The starting design was a minibinder of 93 residues, modelled against the VirK protein of Legionellaceae.

Target sequence: MNKQIIRNTLLTALITYSTLGFTELHRASVSKEEVNGTFVKPLPAPHQDVENTLTIQALGGGKLKISLNLTYPYEANGELLANTGELSGIANIKGDTAIYSSAEYGPCTITITFIKPGKLTINQEGADFDCGFGHNVYANGTYFKKQK

Starting binder sequence: RGRLPGFVLSEKQIELLEKLDIDDFKEFALSRMEKDSKAYKFLEELFDEIDEEDPFDKISEIKFKILKNKELRGDLTQEFQEAIVAYLKEISQ

Predicted structure:
């Protein structure tokens, strides 16, 4: 058997294994300390002093009390106005992922993924109005934990 | 208090809204809509059915019920919101 063929096969397998390792699987669990608190996403310029917020309180038993507060600023007739979105409810957490679902206004699913301590992402399935939000209001994005 | 469902107003706009004549605003808002439409009839019914004397609370409840109407909310939410802003601008002059 050629030593170069074995080396190339092992190197290819190591590179492939390493590449697959970088397409990370979800984390096995997330502590109460990591999930509890307020997570914020600043709005784009020029409104970066306004933040979308997610507040989380672990309730035990794989349940999180969540509260979203979202804003979409816009201008009409020379006035600065804002559409808003507010949502409160119970999300169920398994591993690193918490899911909130609602049918009150339409099919709405909020998926929260805890990336690492102090960082999470939100994915919204459902239109703005389906989630009970104002026009152009969306929860999507990357949120960082607010320091006290 | 100080916010409508899905929408925020300035302090000046809130002050005007708290003092507005509901019957005058109803006529203004409906005049902007097609009279035989489902949206016109629904909004007219909301003004007539909601038994709130406080203008802010009445408009807030109307907006909340619009957001709950899956058929009409897509267009009616923005039409009602624009009617509020336009009316407050008119009475502020």
């Amino acid at each position: 058997m050629n030593k170069q063929i074995i080396r190339n096969t092992l190197l290819t397998a190591l590179i492939t294994y390493s590449t697959l390792g970088f397409t990370e699987l979800h984390r096995a669990s997330v502590s109460k300390e990591e999930v509890n608190g307020t997570f914020v996403k600043p709005l784009p310029a020029p409104h970066q002093d306004v933040e979308n917020t997610l507040t989380i309180q672990a309730l035990g038993g794989g349940k999180l009390k969540i509260s979203l507060n979202l804003t979409y600023p816009y201008e009409a007739n020379g006035e600065l106005l804002a559409n808003t979105g507010e949502l409160s409810g119970i999300a169920n957490i398994k591993g690193d992922t918490a899911i909130y679902s609602s049918a009150e206004y339409g099919p709405c699913t909020i998926t929260i993924t805890f990336i690492k301590p102090g960082k999470l992402t939100i994915n919204q399935e459902g239109a703005d109005f389906d989630c009970g939000f104002g026009h152009n209001v969306y929860a999507n994005g990357t949120y960082f934990k607010k320091q006290k | 208090r100080g916010r409508l469902p899905g929408f925020v107003l300035s302090e000046k706009q809130i002050e005007l809204l708290e003092k507005l004549d509901i019957d005058d605003f109803k006529e203004f808002a409906l005049s902007r809509m097609e009279k035989d439409s489902k949206a016109y009839k629904f909004l007219e019914e909301l003004f007539d059915e909601i038994d709130e004397e406080d203008p802010f609370d009445k408009i807030s409840e109307i907006k909340f019920k619009i957001l709950k109407n899956k058929e009409l909310r897509g267009d009616l939410t923005q039409e009602f919101q624009e009617a509020i802003v336009a009316y407050l601008k008119e009475i502020s002059q």

Structures and outcomes alike were computed, and none was confirmed by experiment.

The binder's N-terminal loop lay along a target strand, with Gly6 and Val8 pairing backbone to backbone with target Thr84 and Ala82. Binder Phe7 rested against target Tyr74, Leu81 and Ala82, and binder Arg3 formed a salt bridge with target Glu86. From helices 4 and 5, binder Leu67, Lys68, Arg73 and Thr77 gathered around the target loop residue Tyr105 and the helical Phe129, flanked by salt bridges to target Glu104 and Asp130. Each trial altered the best design so far, called the parent.

## Trial 1: L4H+F7E+Q78H

L4H+F7E+Q78H versus the parent gave a predicted binding advantage to the parent. The variant could not be placed reliably on the target. Trading the packed ring of binder Phe7 for a carboxylate was a plausible cause, but the changes at loop position 4 and at position 78, beside target His135, may have contributed.

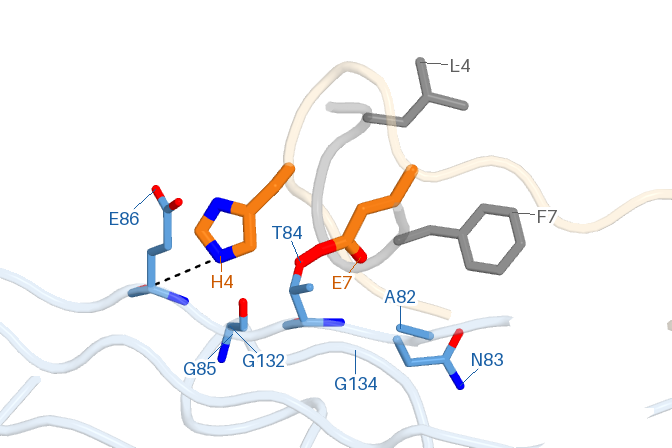
F7E and L4H near target Ala82, Thr84 and Glu86, with old side chains gray, new ones orange and target residues blue. Dashes in these pictures mark polar contacts in a single prediction; the text follows the consensus of the predictions, so the two can differ.

## Trial 2: Q13H+F64K

According to the prediction, the Q13H+F64K variant bound better than the parent, and it became the new parent. In helix 1, binder Gln13 had grazed target Glu79, whereas histidine made no lasting contact. Position 64, in helix 4, only brushed target Tyr105 before and after. The contacts did not explain the gain.

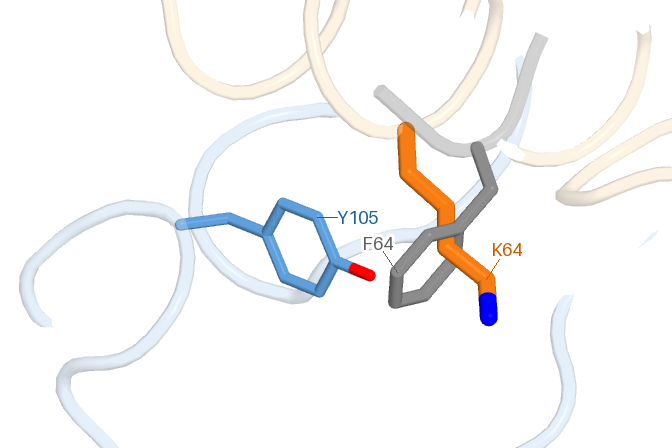
F64K beside target Tyr105.

## Trial 3: V8R

The bottom line on V8R was greatly improved predicted binding, and the change was kept. Arginine preserved this loop position's backbone hydrogen bond and packing with target Ala82, while packing on target Thr84 passed to binder Arg3. A long polar side chain may have suited the strand better than valine, though such modest shifts hardly accounted for so large a gain.

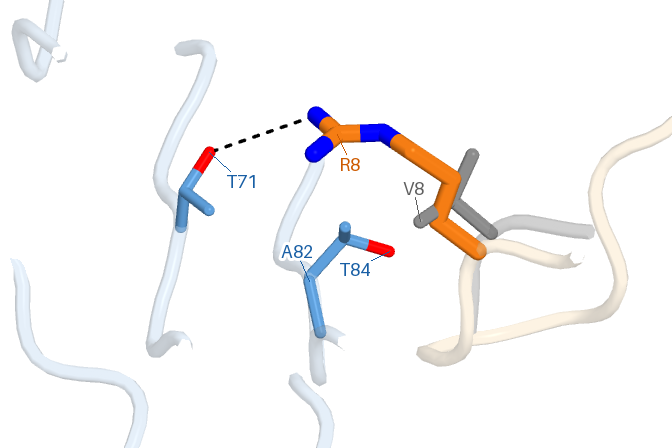
V8R with target Thr71, Ala82 and Thr84.

## Trial 4: F7R

Relative to the parent, F7R greatly weakened the modelled association and was dropped. The arginine lay against target Val50 and Thr71, away from the ring's former site, and the binder shifted. New contacts formed elsewhere, but binder Gly6 lost its backbone bond to target Thr84 and binder Arg3 its salt bridge, suggesting that phenylalanine had held the loop in register.

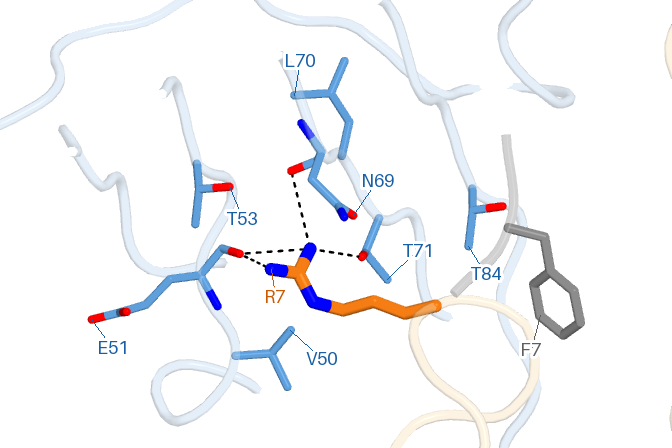
F7R near target Val50, Thr71 and Thr84, with the old binder laid onto the new pose.

## Trial 5: F7L+Q81N

Between F7L+Q81N and the parent, predicted binding strongly favored the parent. Binder Leu7 kept the backbone bond to target Thr84 but lost the packing on target Tyr74, Leu81 and Ala82. In helix 5, the shorter binder Asn81 gave up glutamine's hydrogen bonds to target Tyr74 and Asn83. Either loss of reach could have mattered.

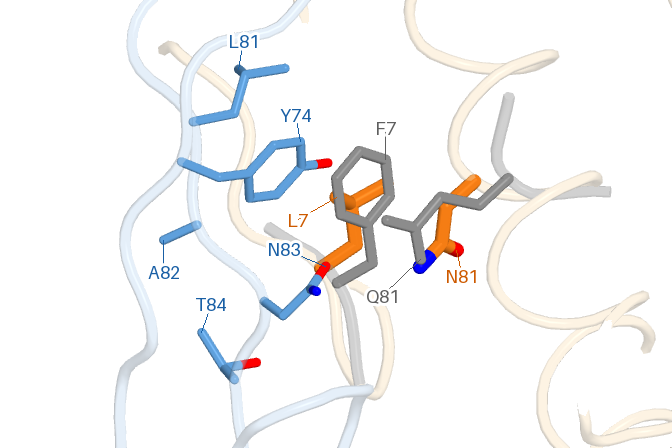
F7L+Q81N among target Tyr74, Leu81, Ala82 and Asn83.

## Trial 6: R3F+L67N

The R3F+L67N variant was predicted to bind far worse than the parent and was set aside. Binder Phe3 could not form the salt bridge with target Glu86, and the polar binder Asn67 only skimmed target Tyr105 and Phe129, where leucine had packed. The two effects could not be separated.

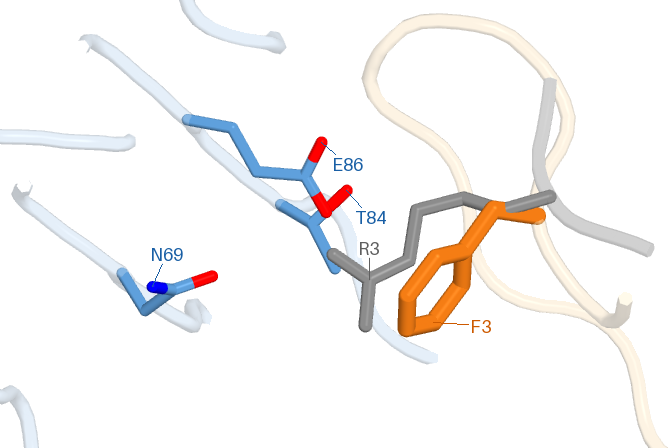
R3F near target Asn69, Thr84 and Glu86.

## Trial 7: R3N

For R3N, the computed result was improved binding, and the change was carried forward. Asparagine replaced the salt bridge to target Glu86 with a hydrogen bond and gave up the packing on target Thr84 and Glu86. A positive charge was evidently unnecessary at this loop position, where a compact donor seemed to suffice.

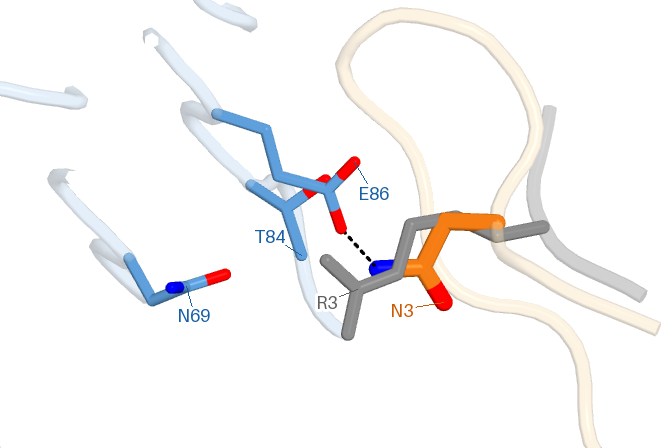
R3N near target Asn69, Thr84 and Glu86.

## Trial 8: F7L+T77S

Compared with the parent, F7L+T77S weakened the predicted association and was not kept. Binder Leu7 reached target Tyr74 but not target Leu81 or Ala82, while binder Ser77 packed against target Phe129 as threonine had. The missing ring was therefore the likelier cause, although it was not tested alone.

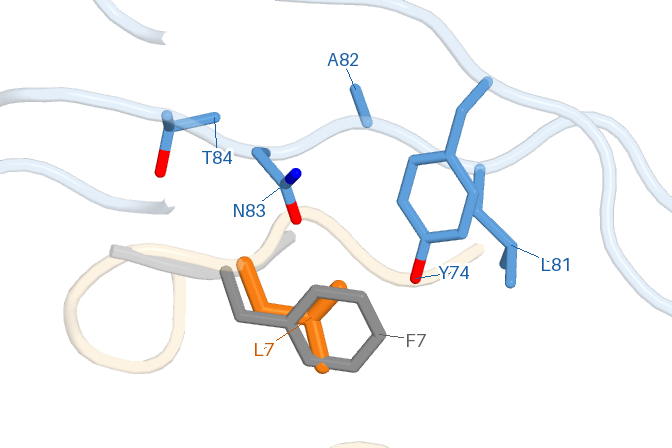
F7L among target Tyr74, Leu81 and Ala82.

## Trial 9: L67M+Q78D+Q81N

L67M+Q78D+Q81N versus the parent gave a predicted binding advantage to the variant, and all three changes were retained. Binder Met67 kept its hold on target Tyr105 and Phe129 and extended to target Gly132. Binder Asp78 formed a hydrogen bond with target His135, where the parent's glutamine had no stable contact, and binder Lys89 gained a salt bridge to target Glu79. Together these gains may have outweighed the hydrogen bonds lost at position 81.

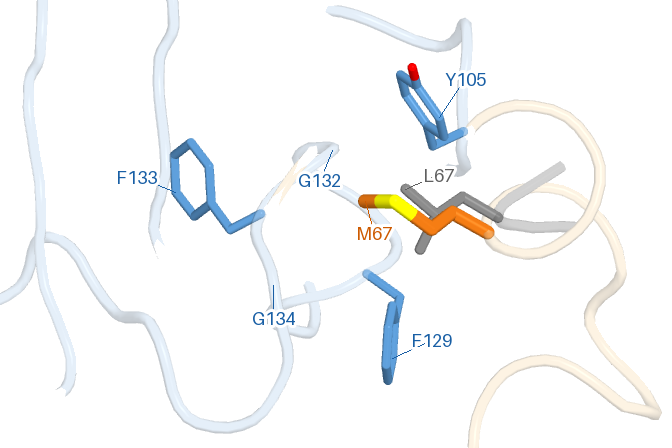
L67M with target Tyr105, Phe129 and Gly132.

## Trial 10: M67R

According to the prediction, the M67R variant bound far worse, so the parent stood. Arginine touched the same target residues as methionine and even bonded to the backbone of target Gly132, but elsewhere binder Asn3 let go of target Glu86 and binder Phe7 of target Tyr74. Placing a charge against an aromatic patch probably cost more than the hydrogen bond repaid.

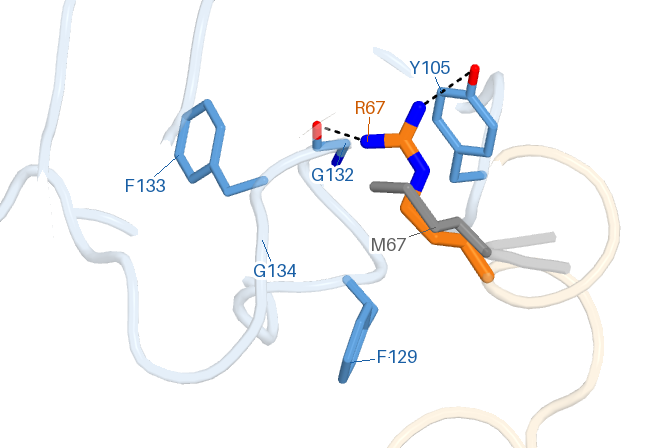
M67R with target Tyr105, Phe129 and Gly132.

## Trial 11: K68T+G74R+K89E

The verdict on K68T+G74R+K89E was much poorer predicted binding, and the variant was discarded. No dependable pose emerged. In the parent, binder Lys68 and Lys89 had paired with target Glu104 and Glu79, and binder Gly74 had lain just beside target Phe129. Lost salt bridges, charge repulsion and crowding were all possible causes.

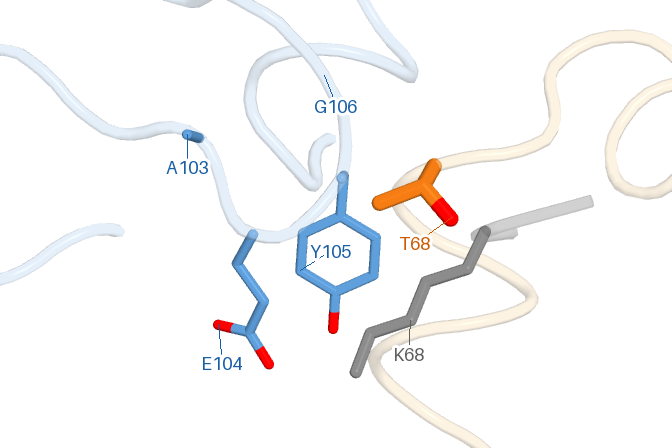
K68T near target Glu104 and Tyr105, with the variant laid onto the parent's pose.

## Trial 12: M67F+T77S

Relative to the parent, M67F+T77S left the modelled association about the same and was not adopted. Binder Phe67 kept methionine's partners and added target Phe133, while binder Ser77 stayed against target Phe129. The extra packing may have been offset by losses that included the salt bridge from binder Lys68 to target Glu104.

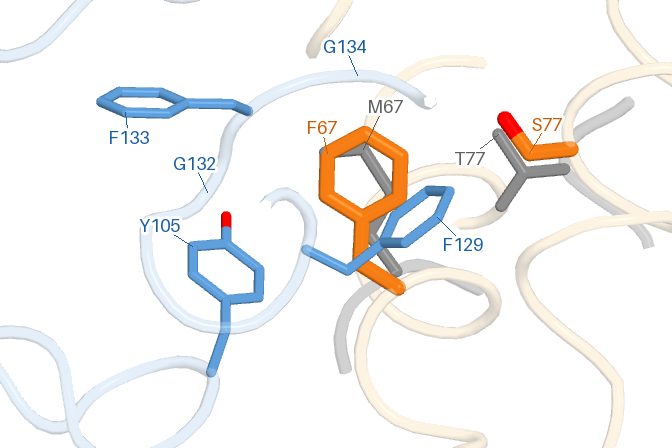
M67F+T77S with target Tyr105, Phe129 and Phe133.

## Trial 13: T77Y

T77Y against the parent was roughly a tie in predicted binding, and threonine stayed. The tyrosine reached past target Phe129 to target Gly134 and His135 and formed a hydrogen bond with target Asn83. Meanwhile binder Met67 traded target Phe129 for Phe133. The site apparently had room for a ring without rewarding it.

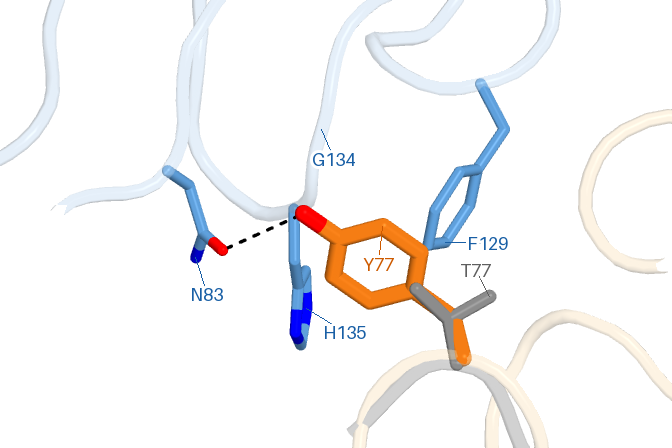
T77Y with target Asn83, Phe129, Gly134 and His135.

## Trial 14: R73L

The R73L variant was predicted to bind far worse than the parent and was rejected. Binder Arg73, in helix 5, had lain against target Phe129 while bonding to the backbone of target Tyr105 and pairing with target Asp130. Leucine could supply neither polar interaction, which probably explained why the variant found no convincing placement.

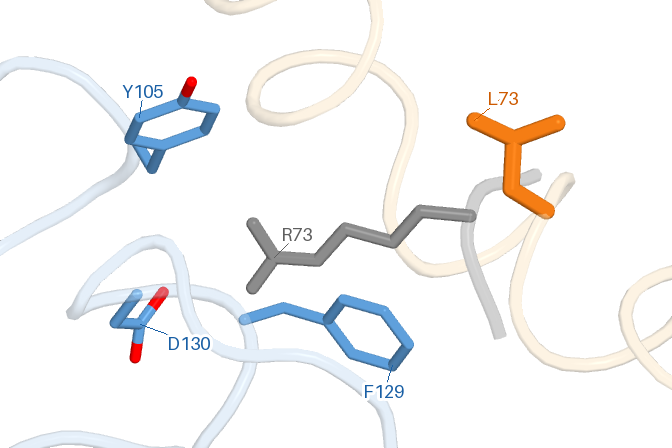
R73L near target Tyr105, Phe129 and Asp130, with the variant laid onto the parent's pose.

## Trial 15: R73Y

The bottom line on R73Y was much poorer computed binding, and arginine remained. Tyrosine packed against target Asp128, Phe129 and His135 and bonded to the target backbone from Phe133 to His135. These contacts apparently could not replace the salt bridge to target Asp130 and the bond to target Tyr105.

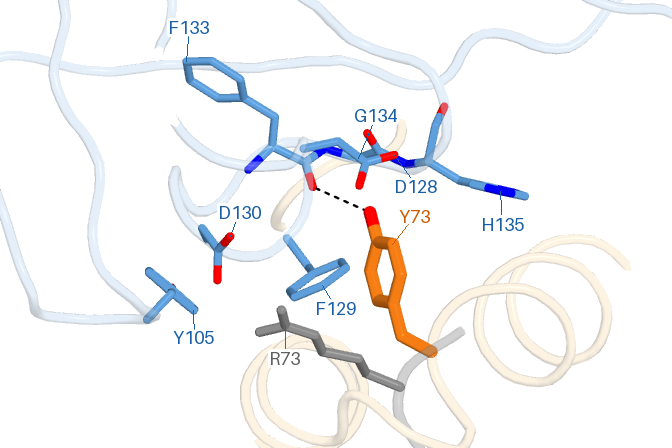
R73Y with target Tyr105, Phe129, Asp130 and His135.

## Trial 16: D78Q

Relative to the parent, D78Q did not appreciably alter the predicted association, and aspartate was kept. Glutamine lost the hydrogen bond to target His135, but the backbone of binder Gly74 gained one, perhaps in compensation. Binder Asp78 thus seemed dispensable to the gain in trial 9.

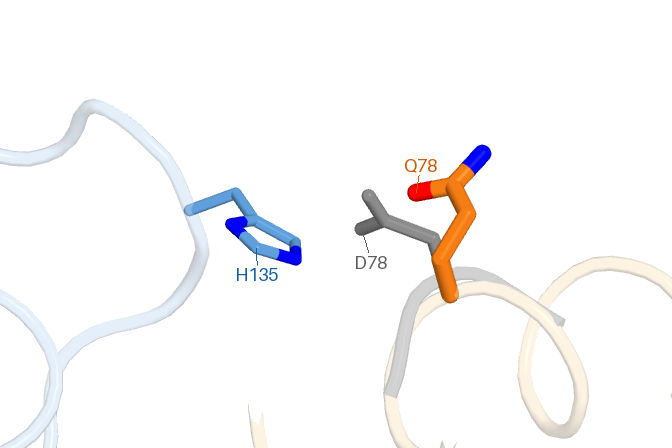
D78Q beside target His135.

## The final design

The best design carried R3N+V8R+Q13H+F64K+L67M+Q78D+Q81N. It was predicted to bind far better than the start, through a confidently modelled interface.

Final binder sequence: RGNLPGFRLSEKHIELLEKLDIDDFKEFALSRMEKDSKAYKFLEELFDEIDEEDPFDKISEIKKKIMKNKELRGDLTDEFNEAIVAYLKEISQ

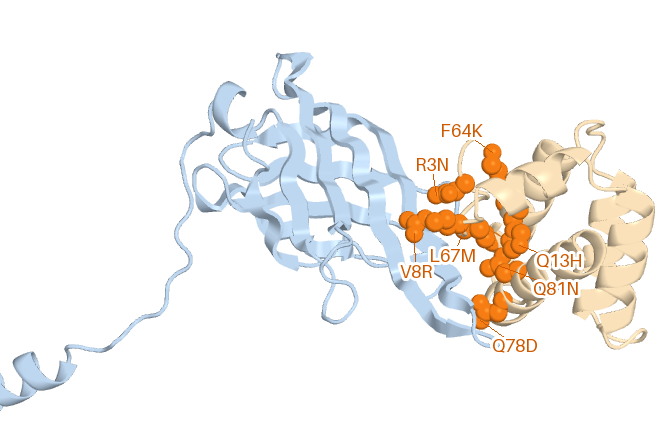
The whole final complex, with the target pale blue, the binder pale orange and side chains that differ from the start as orange spheres.

Along the target strand, the predictions favored a binder loop paired through its backbone with target Ala82 and Thr84. They preferred phenylalanine at position 7, where every variant with leucine or a charged residue fared worse, and asparagine at position 3, facing target Glu86. Arginine was strongly favored over valine at position 8, and in the final model it also formed a hydrogen bond with target Thr71.

Around target Tyr105 and Phe129, the predictions favored a large nonpolar side chain at binder position 67, such as methionine, and arginine at position 73 to pair with target Asp130. Lysines at 68 and 89 complemented target Glu104 and Glu79, though neither was tested alone, while positions 77 and 78 tolerated some variety. The changes to avoid were removing the ring at 7, placing arginine at 67 and replacing arginine at 73, even when the substitute offered new hydrogen bonds.